# Reading the interface of a RimO minibinder

The target is the TRAM domain of ribosomal protein uS12 methylthiotransferase RimO from Thiobacillus denitrificans.

Target sequence: DAKIGRTIEVLVDEEDEVGTLARSHADAPEIDGVVYLEGVFGLKPGTRLTVKVDEADAHDLWATPV

Starting binder sequence: SELRRRFRAVAADVGKELRAEADKLIAISRANGGLAEVKRELRAELEAIVRVKRAELLRRLREVGTSPEGKRLIRHYMRVFENAAASMKNQI

Co-folded model of the target and the binder:
Amino acid sequence: DAKIGRTIEVLVDEEDEVGTLARSHADAPEIDGVVYLEGVFGLKPGTRLTVKVDEADAHDLWATPV
Amino acid sequence: SELRRRFRAVAADVGKELRAEADKLIAISRANGGLAEVKRELRAELEAIVRVKRAELLRRLREVGTSPEGKRLIRHYMRVFENAAASMKNQI
């Protein structure tokens, strides 16, 4: 909830059939769950990008590239 | 949210089934040296499979829920599916 609307940096971990699974980069180390980038494909693992948080639960975030 | 996780699980499951079919076609394309005519035929076959899986996905998402939030999530995950299908087609 407090995380919704934030812009954070993420690192791409992998891709599944729904999208990209990422983790927070150094600027948001308190975020320890998965950052889901749904509908985002073709990114190499290790790619760094800036995303805006759309939805959150206890552990994970859903976000969109900016 | 727990509702979004349920929708995501269905989308991932159907997407995994589509990926399995797409991987077979990608392998055939590569075995034939990526010839344009072969790729065209394989993309057409993938499109036919996508039509079947699209219908299946829509049906299963509706079974999860059709509340106002459910309808929003249906639109969202149908778009996600189309993006995944397009990506797979480009890999042929």
């Amino acid at each position: 909830d407090a995380k919704i609307g934030r812009t954070i940096e993420v690192l791409v971990d992998e891709e599944d059939e729904v999208g990209t699974l990422a983790r927070s980069h150094a600027d948001a180390p308190e975020i320890d769950g998965v950052v889901y980038l749904e509908g985002v494909f073709g990114l190499k693992p290790g790619t760094r990008l800036t995303v805006k948080v759309d939805e959150a639960d206890a552990h994970d975030l859903w976000a969109t590239p900016v | 949210s727990e509702l979004r996780r349920r929708f995501r699980a269905v989308a991932a499951d159907v997407g995994k089934e589509l990926r399995a079919e797409a991987d077979k076609l990608i392998a055939i394309s590569r075995a034939n040296g990526g010839l344009a005519e072969v790729k065209r035929e394989l993309r057409a076959e993938l499109e036919a499979i996508v039509r079947v899986k699209r219908a299946e996905l829509l049906r299963r998402l509706r079974e999860v829920g059709t509340s106002p939030e459910g309808k929003r999530l249906i639109r969202h995950y149908m778009r996600v599916f189309e993006n995944a299908a397009a990506s797979m087609k480009n890999q042929i």

Every structure and binding outcome described here comes from computational prediction, not from measurement.

## The binder's face toward E38

The binder's Y77 lies against the target's V18 and E38 and hydrogen-bonds to E38. How would you describe the impact of Y77K on binding? Negative, the prediction says. The variant cannot be placed reliably on the target. Lysine might seem a natural partner for glutamate, but its charge probably cannot replace a broad ring tipped with a hydroxyl. The starting sequence remains the template, the best design so far and the one that receives the next mutations.

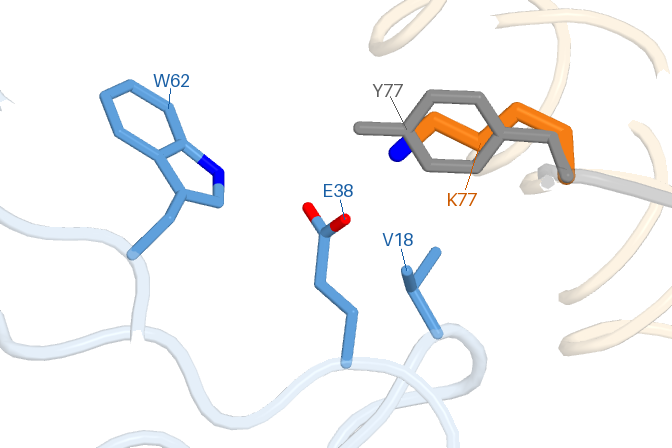
Y77K laid onto the template's pose, with the old side chain in gray, the new one in orange and target residues V18, E38 and W62 in blue. Only one of the repeated predictions is pictured each time, with dashes for its possible hydrogen bonds; a bond that most other predictions lack is treated as absent in the text.

The binder's R4 forms salt bridges with the target's E38 and E55 and leans on W62, while the binder's A84 meets the target's F41. Would R4K+Y77L+A84G, which also removes that tyrosine, bind more weakly than the template, or more strongly? More weakly, by prediction, and the template stays. No dependable binding arrangement emerges. Each replacement is smaller and may leave a gap, but we cannot apportion the blame.

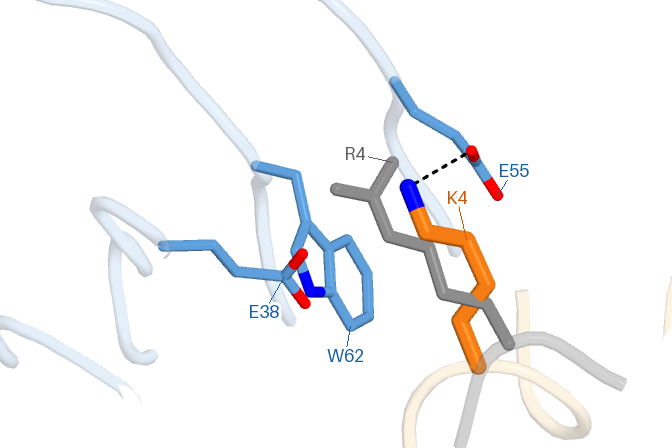
R4K beside target residues E38, E55 and W62.

The binder's R5 pairs with the target's D57 and D60, and the binder's R72 only grazes the target's E55. After R5E+R72V+Y77K, how well does this design bind? Less well than before, the model suggests, so it is set aside. Its position on the target is uncertain. A glutamate facing aspartates should be repelled, although Y77K is already harmful alone and could account for the decline.

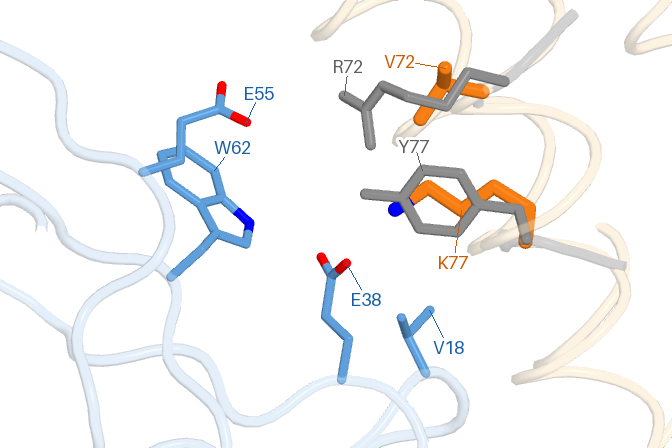
Y77K and R72V laid onto the template's pose, with target residues V18, E38, E55 and W62.

In the binder, R8 bridges to the target's D16 and E38 and rests on V18 and Y36. Binder A12 brushes target E17 and V18, and binder V80 fits against target V18, E38 and G39. Would R8K+A12W+V80Q be worth keeping? No, predicted binding declines, and the model settles on no clear complex. Lost arginine reach, crowding by tryptophan or a polar group at a packing site could each contribute.

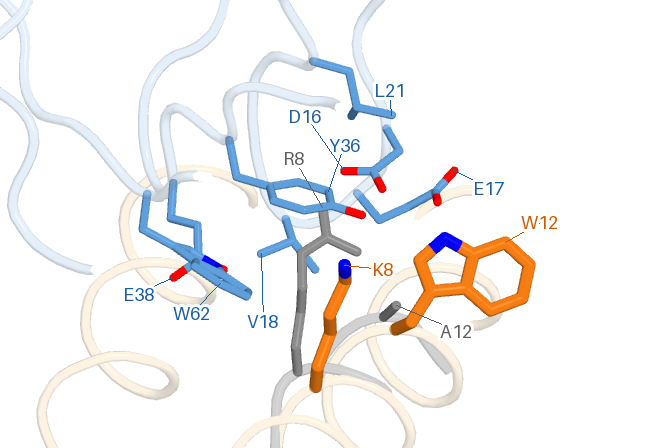
R8K and A12W overlaid on the template's pose, among target residues including D16, E17, V18, Y36 and E38.

## Around the target's E55 and W62, and farther afield

L73, on the binder's third helix, has no lasting contact with the target. What impact would you expect from L73Y? A large positive one is predicted. The new tyrosine hydrogen-bonds to the target's E55, probably because it offers both the reach and the donor group that leucine lacks. This design becomes the template.

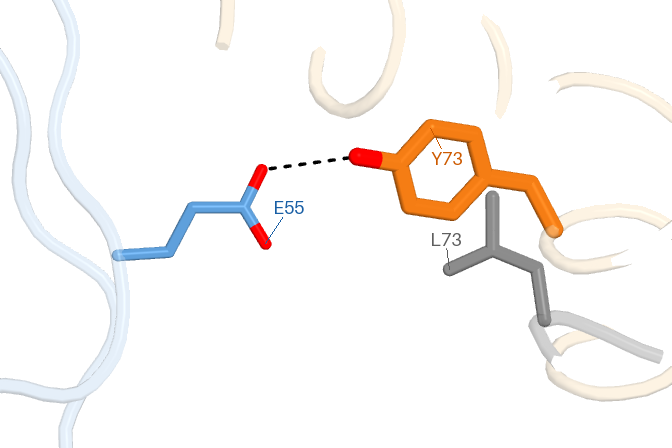
L73Y with target residue E55.

Return to the binder's R4, set among the target's E38, E55 and W62. Would the R4L variant bind more weakly or more strongly? Far more weakly, according to the model, so R4 stays. The variant finds no convincing placement. Leucine could in principle lie against tryptophan, but it cannot form salt bridges, which likely matters between these glutamates.

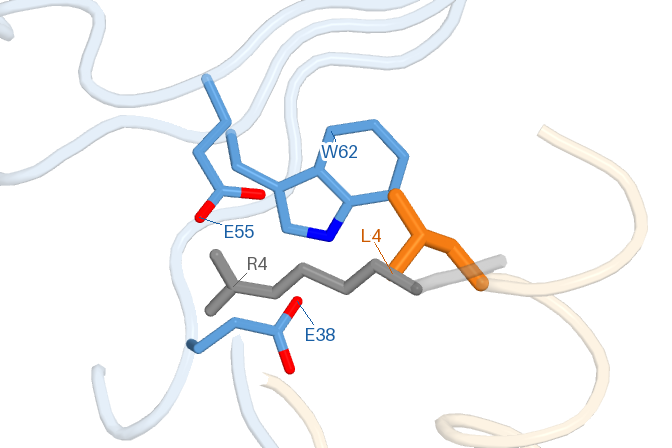
R4L with target residues E38, E55 and W62.

A48 sits on the binder's second helix and makes no consistent target contact. How well does the binder do after A48R? About as well as before, by prediction, and the template keeps alanine. The arginine finds no regular partner either. Extra positive charge apparently offers little, even against an acidic target, unless it is placed where it can pair.

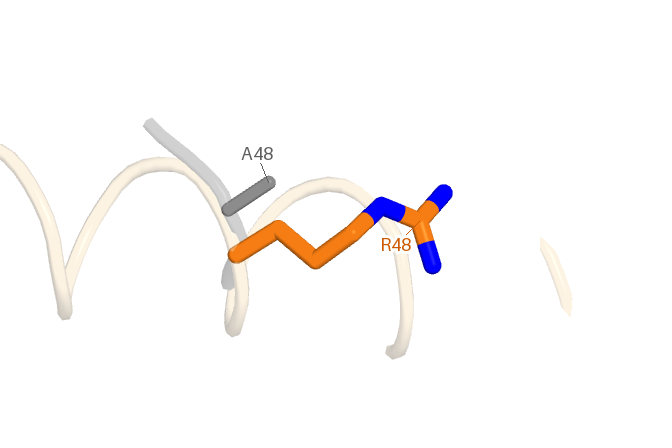
A48R, with no target residue near enough to be drawn.

Alongside R4, the binder's R5 now touches the target's W62 as well as D57 and D60, and binder Y77 still meets target V18 and E38. If R4V+R5K+Y77W were adopted, would it be worth keeping? No, computed binding falls steeply, with no trustworthy pose to inspect. Valine removes the charge at position 4 just as leucine does, which may be enough, but the three effects are not separated.

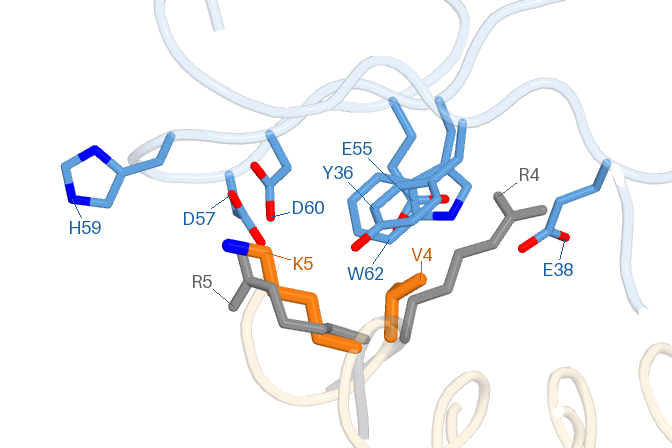
R4V and R5K laid onto the template's pose, near target residues including E38, E55, D57, D60 and W62.

Since the binder's R4 touches the aromatic ring of the target's W62, how would you rate the impact of R4W? Strongly negative, in the prediction, and the template is unchanged. The bound arrangement is unresolved. Whatever ring contact tryptophan might offer, it seems unable to repay the lost salt bridges, and its bulk may be hard to accommodate.

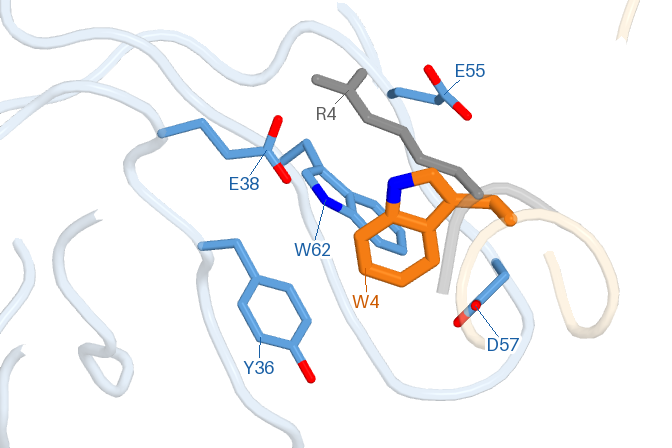
R4W overlaid on the template's pose, with target residues Y36, E38, E55, D57 and W62.

The binder's R19 lies against the target's E17 and forms a salt bridge with it. Binder R8 pairs with target D16 and E38, and binder Y73 bonds to target E55. Would R8Y+R19M+Y73K weaken binding or strengthen it? The model has it much weaker, so the design is dropped. No reliable complex appears. Neutralizing two arginines that face acids while removing a helpful tyrosine gives several plausible causes, none isolated here.

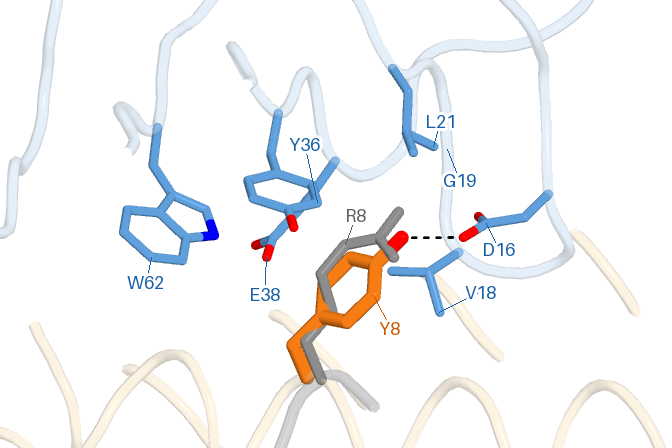
R8Y among target residues including D16, V18, Y36 and E38.

Tyrosine would bring both a ring and a hydroxyl to the spot where binder R4 meets target E38, E55 and W62. After R4Y, how well does the design bind? Far less well, the prediction indicates, and R4 is retained. Again the binder has no well-defined placement. A neutral donor appears to be a poor substitute for arginine's flat, charged tip.

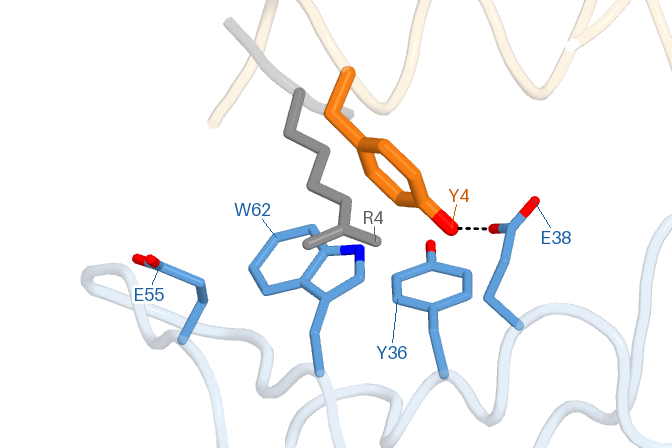
R4Y with target residues Y36, E38, E55 and W62.

## Along the first helix, from the target's D57 to E17

The binder's E2 sits close to the target's D57, and both are negatively charged. Would E2Y be worth keeping? Yes, predicted binding improves, and this becomes the template. Y2 settles against the target's A58 and H59 and hydrogen-bonds to H59, while binder S1 gains a backbone-to-backbone hydrogen bond with target A58. Binder R5 gives up its contacts with target D57 and W62. Relief of repulsion, perhaps helped by the new contacts, seems to outweigh that loss.

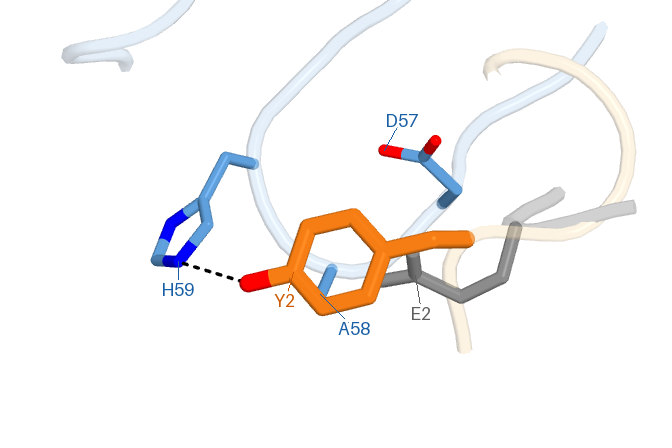
E2Y with target residues D57, A58 and H59.

The binder's G15 scarcely reaches the target's E17, and binder residues E63 and S87, on the second and third helices, have no stable target partner. How would you describe the impact of G15L+E63R+S87N? Positive, as computed, and all three enter the template. L15 lies against the target's E17 and V18, N87 meets the target's F41, and R63 remains unengaged.

Elsewhere, binder R5 regains target D57 and W62, and binder K16 touches target E17. The binder's S1 and Y2 lose their contacts with target A58, and Y2 its hydrogen bond to target H59. Added packing plausibly explains the gain, though no single mutation can claim it from this design.

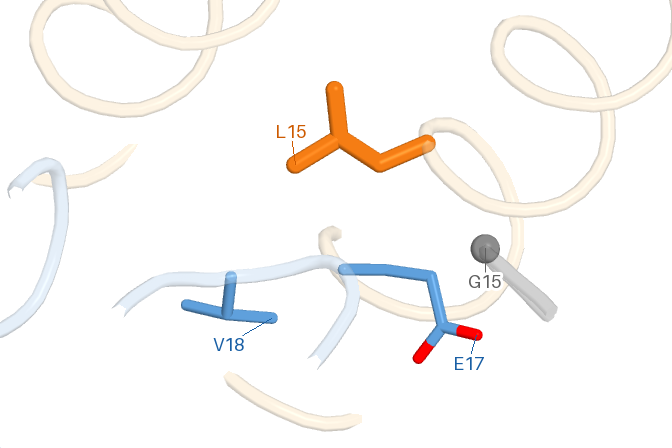
G15L with target residues E17 and V18.

In this template, binder R4 still bridges target E38 and E55 beside W62. Would R4H bind more weakly or more strongly? More weakly, the model says, so arginine stays. Histidine touches and hydrogen-bonds to both E55 and W62, but makes no salt bridge. Binder R5 loses target D57 and W62, binder Y2 bonds again to target H59, and binder R19 replaces K16 against target E17. Shorter and mostly neutral, histidine probably cannot span the glutamates as arginine does.

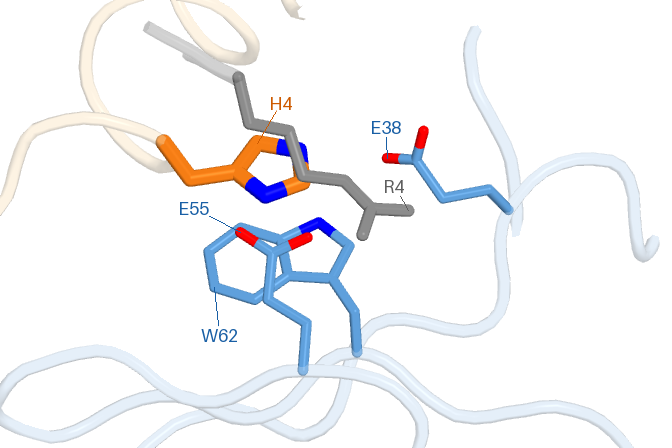
R4H with target residues E38, E55 and W62.

## Beside the target's E17, V18 and F41

The binder's L15 rests on the target's E17 and V18. After L15N, how well does the binder bind? Less well, by prediction, and leucine is kept. Asparagine still touches E17 and hydrogen-bonds to its backbone, but leaves V18, while binder R8 picks up target W62. A new hydrogen bond need not be a net gain: the amide must shed water to make it, and this site may prefer a less polar side chain.

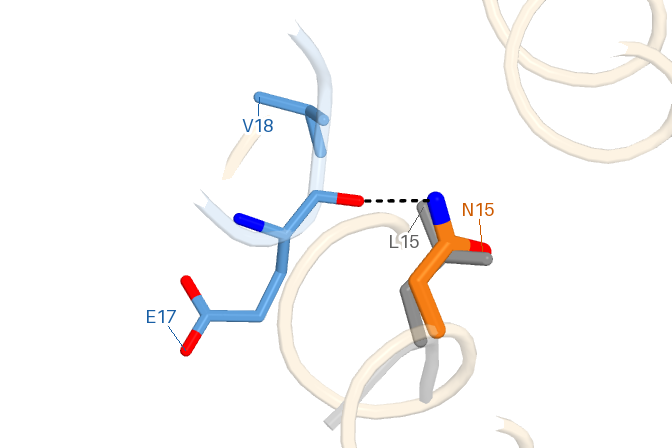
L15N with target residues E17 and V18.

Now swap that same leucine, against target E17 and V18, for its isomer. Would L15I be worth adopting? Not especially; modelled binding hardly changes, and the template stands. Isoleucine keeps E17 but not V18, and binder Y73 no longer lies snugly against target E55. Losing V18 is therefore unlikely, alone, to explain the asparagine result.

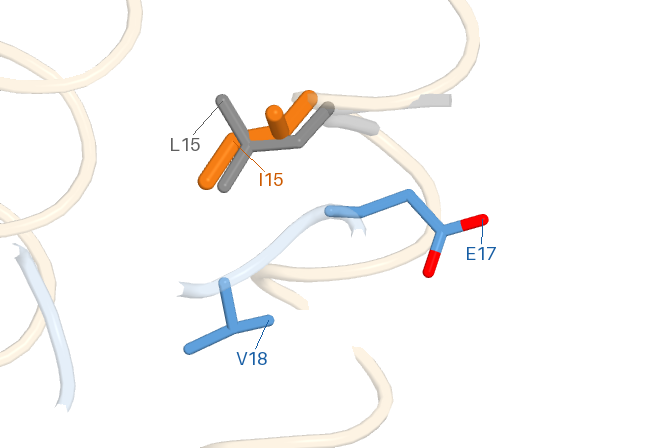
L15I with target residues E17 and V18.

What about L15Y, which puts a ring where leucine meets those same target residues? Its predicted impact is negligible, so leucine remains. Tyrosine covers both E17 and V18. The position seems to want a sizeable nonpolar surface without being particular about its shape.

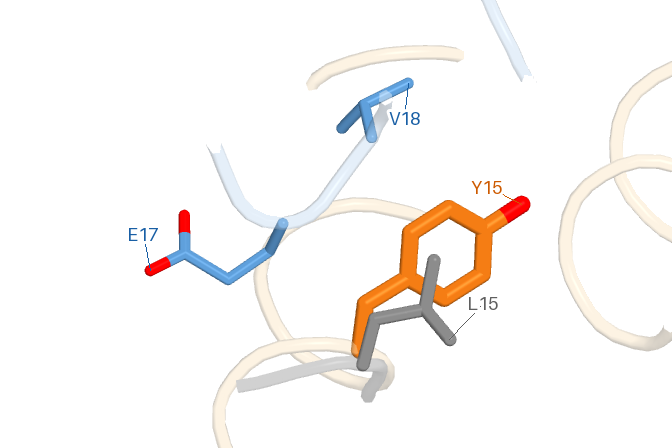
L15Y with target residues E17 and V18.

The binder's N87 touches the target's F41, while L58, on the binder's second helix, has no persistent target contact. Would L15I+L58N+N87H bind more weakly than the template, or more strongly? Probably neither; the predictions are roughly equal, and the template is kept. I15 again meets target E17, H87 maintains the F41 contact, N58 stays unengaged, and binder R8 adds target W62. Since L15I alone is neutral, the other two appear tolerated, unless their effects cancel.

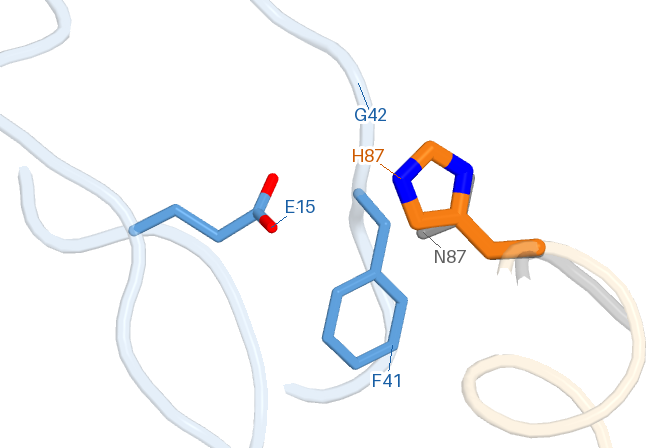
N87H with target residues E15, F41 and G42.

## The interface as a whole

The best design in the series carries E2Y+G15L+E63R+L73Y+S87N. It is predicted to bind far better than the start, with a confidently modelled interface.

Final binder sequence: SYLRRRFRAVAADVLKELRAEADKLIAISRANGGLAEVKRELRAELEAIVRVKRAELLRRLRRVGTSPEGKRYIRHYMRVFENAAANMKNQI

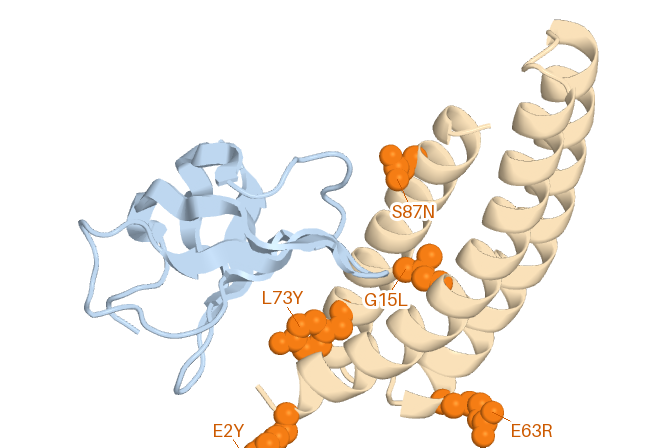
The final complex, with the target in pale blue, the binder in pale orange and side chains that differ from the start as orange spheres.

So what does this target want from a binder? The predictions favor arginines on the first helix that meet its acids: R4 for the target's E38 and E55, R5 for its D57 and D60, and R8 for its D16 and E38. The case is firmest for R4, where leucine, tryptophan, tyrosine and histidine each do worse. R5 and R8 are changed only alongside other mutations.

On the third helix, the predictions favor tyrosines at 73 and 77, hydrogen-bonding to the target's E55 and E38 respectively. Binder H76 also bonds to E38, while the binder's V80, N83, A84 and N87 together cover the target's V18, G39 and F41. At binder position 15, leucine, isoleucine and tyrosine serve about equally. At position 2, tyrosine is preferred to glutamate, perhaps mainly for removing the charge, since its own contacts come and go.

The predictions argue against an acid near the target's D57, lysine at binder position 77, asparagine at 15, and trading R4's salt bridges for packing or neutral hydrogen bonds. They favor positive charge where it has a partner and show no clear benefit from adding it at position 48, where it has none.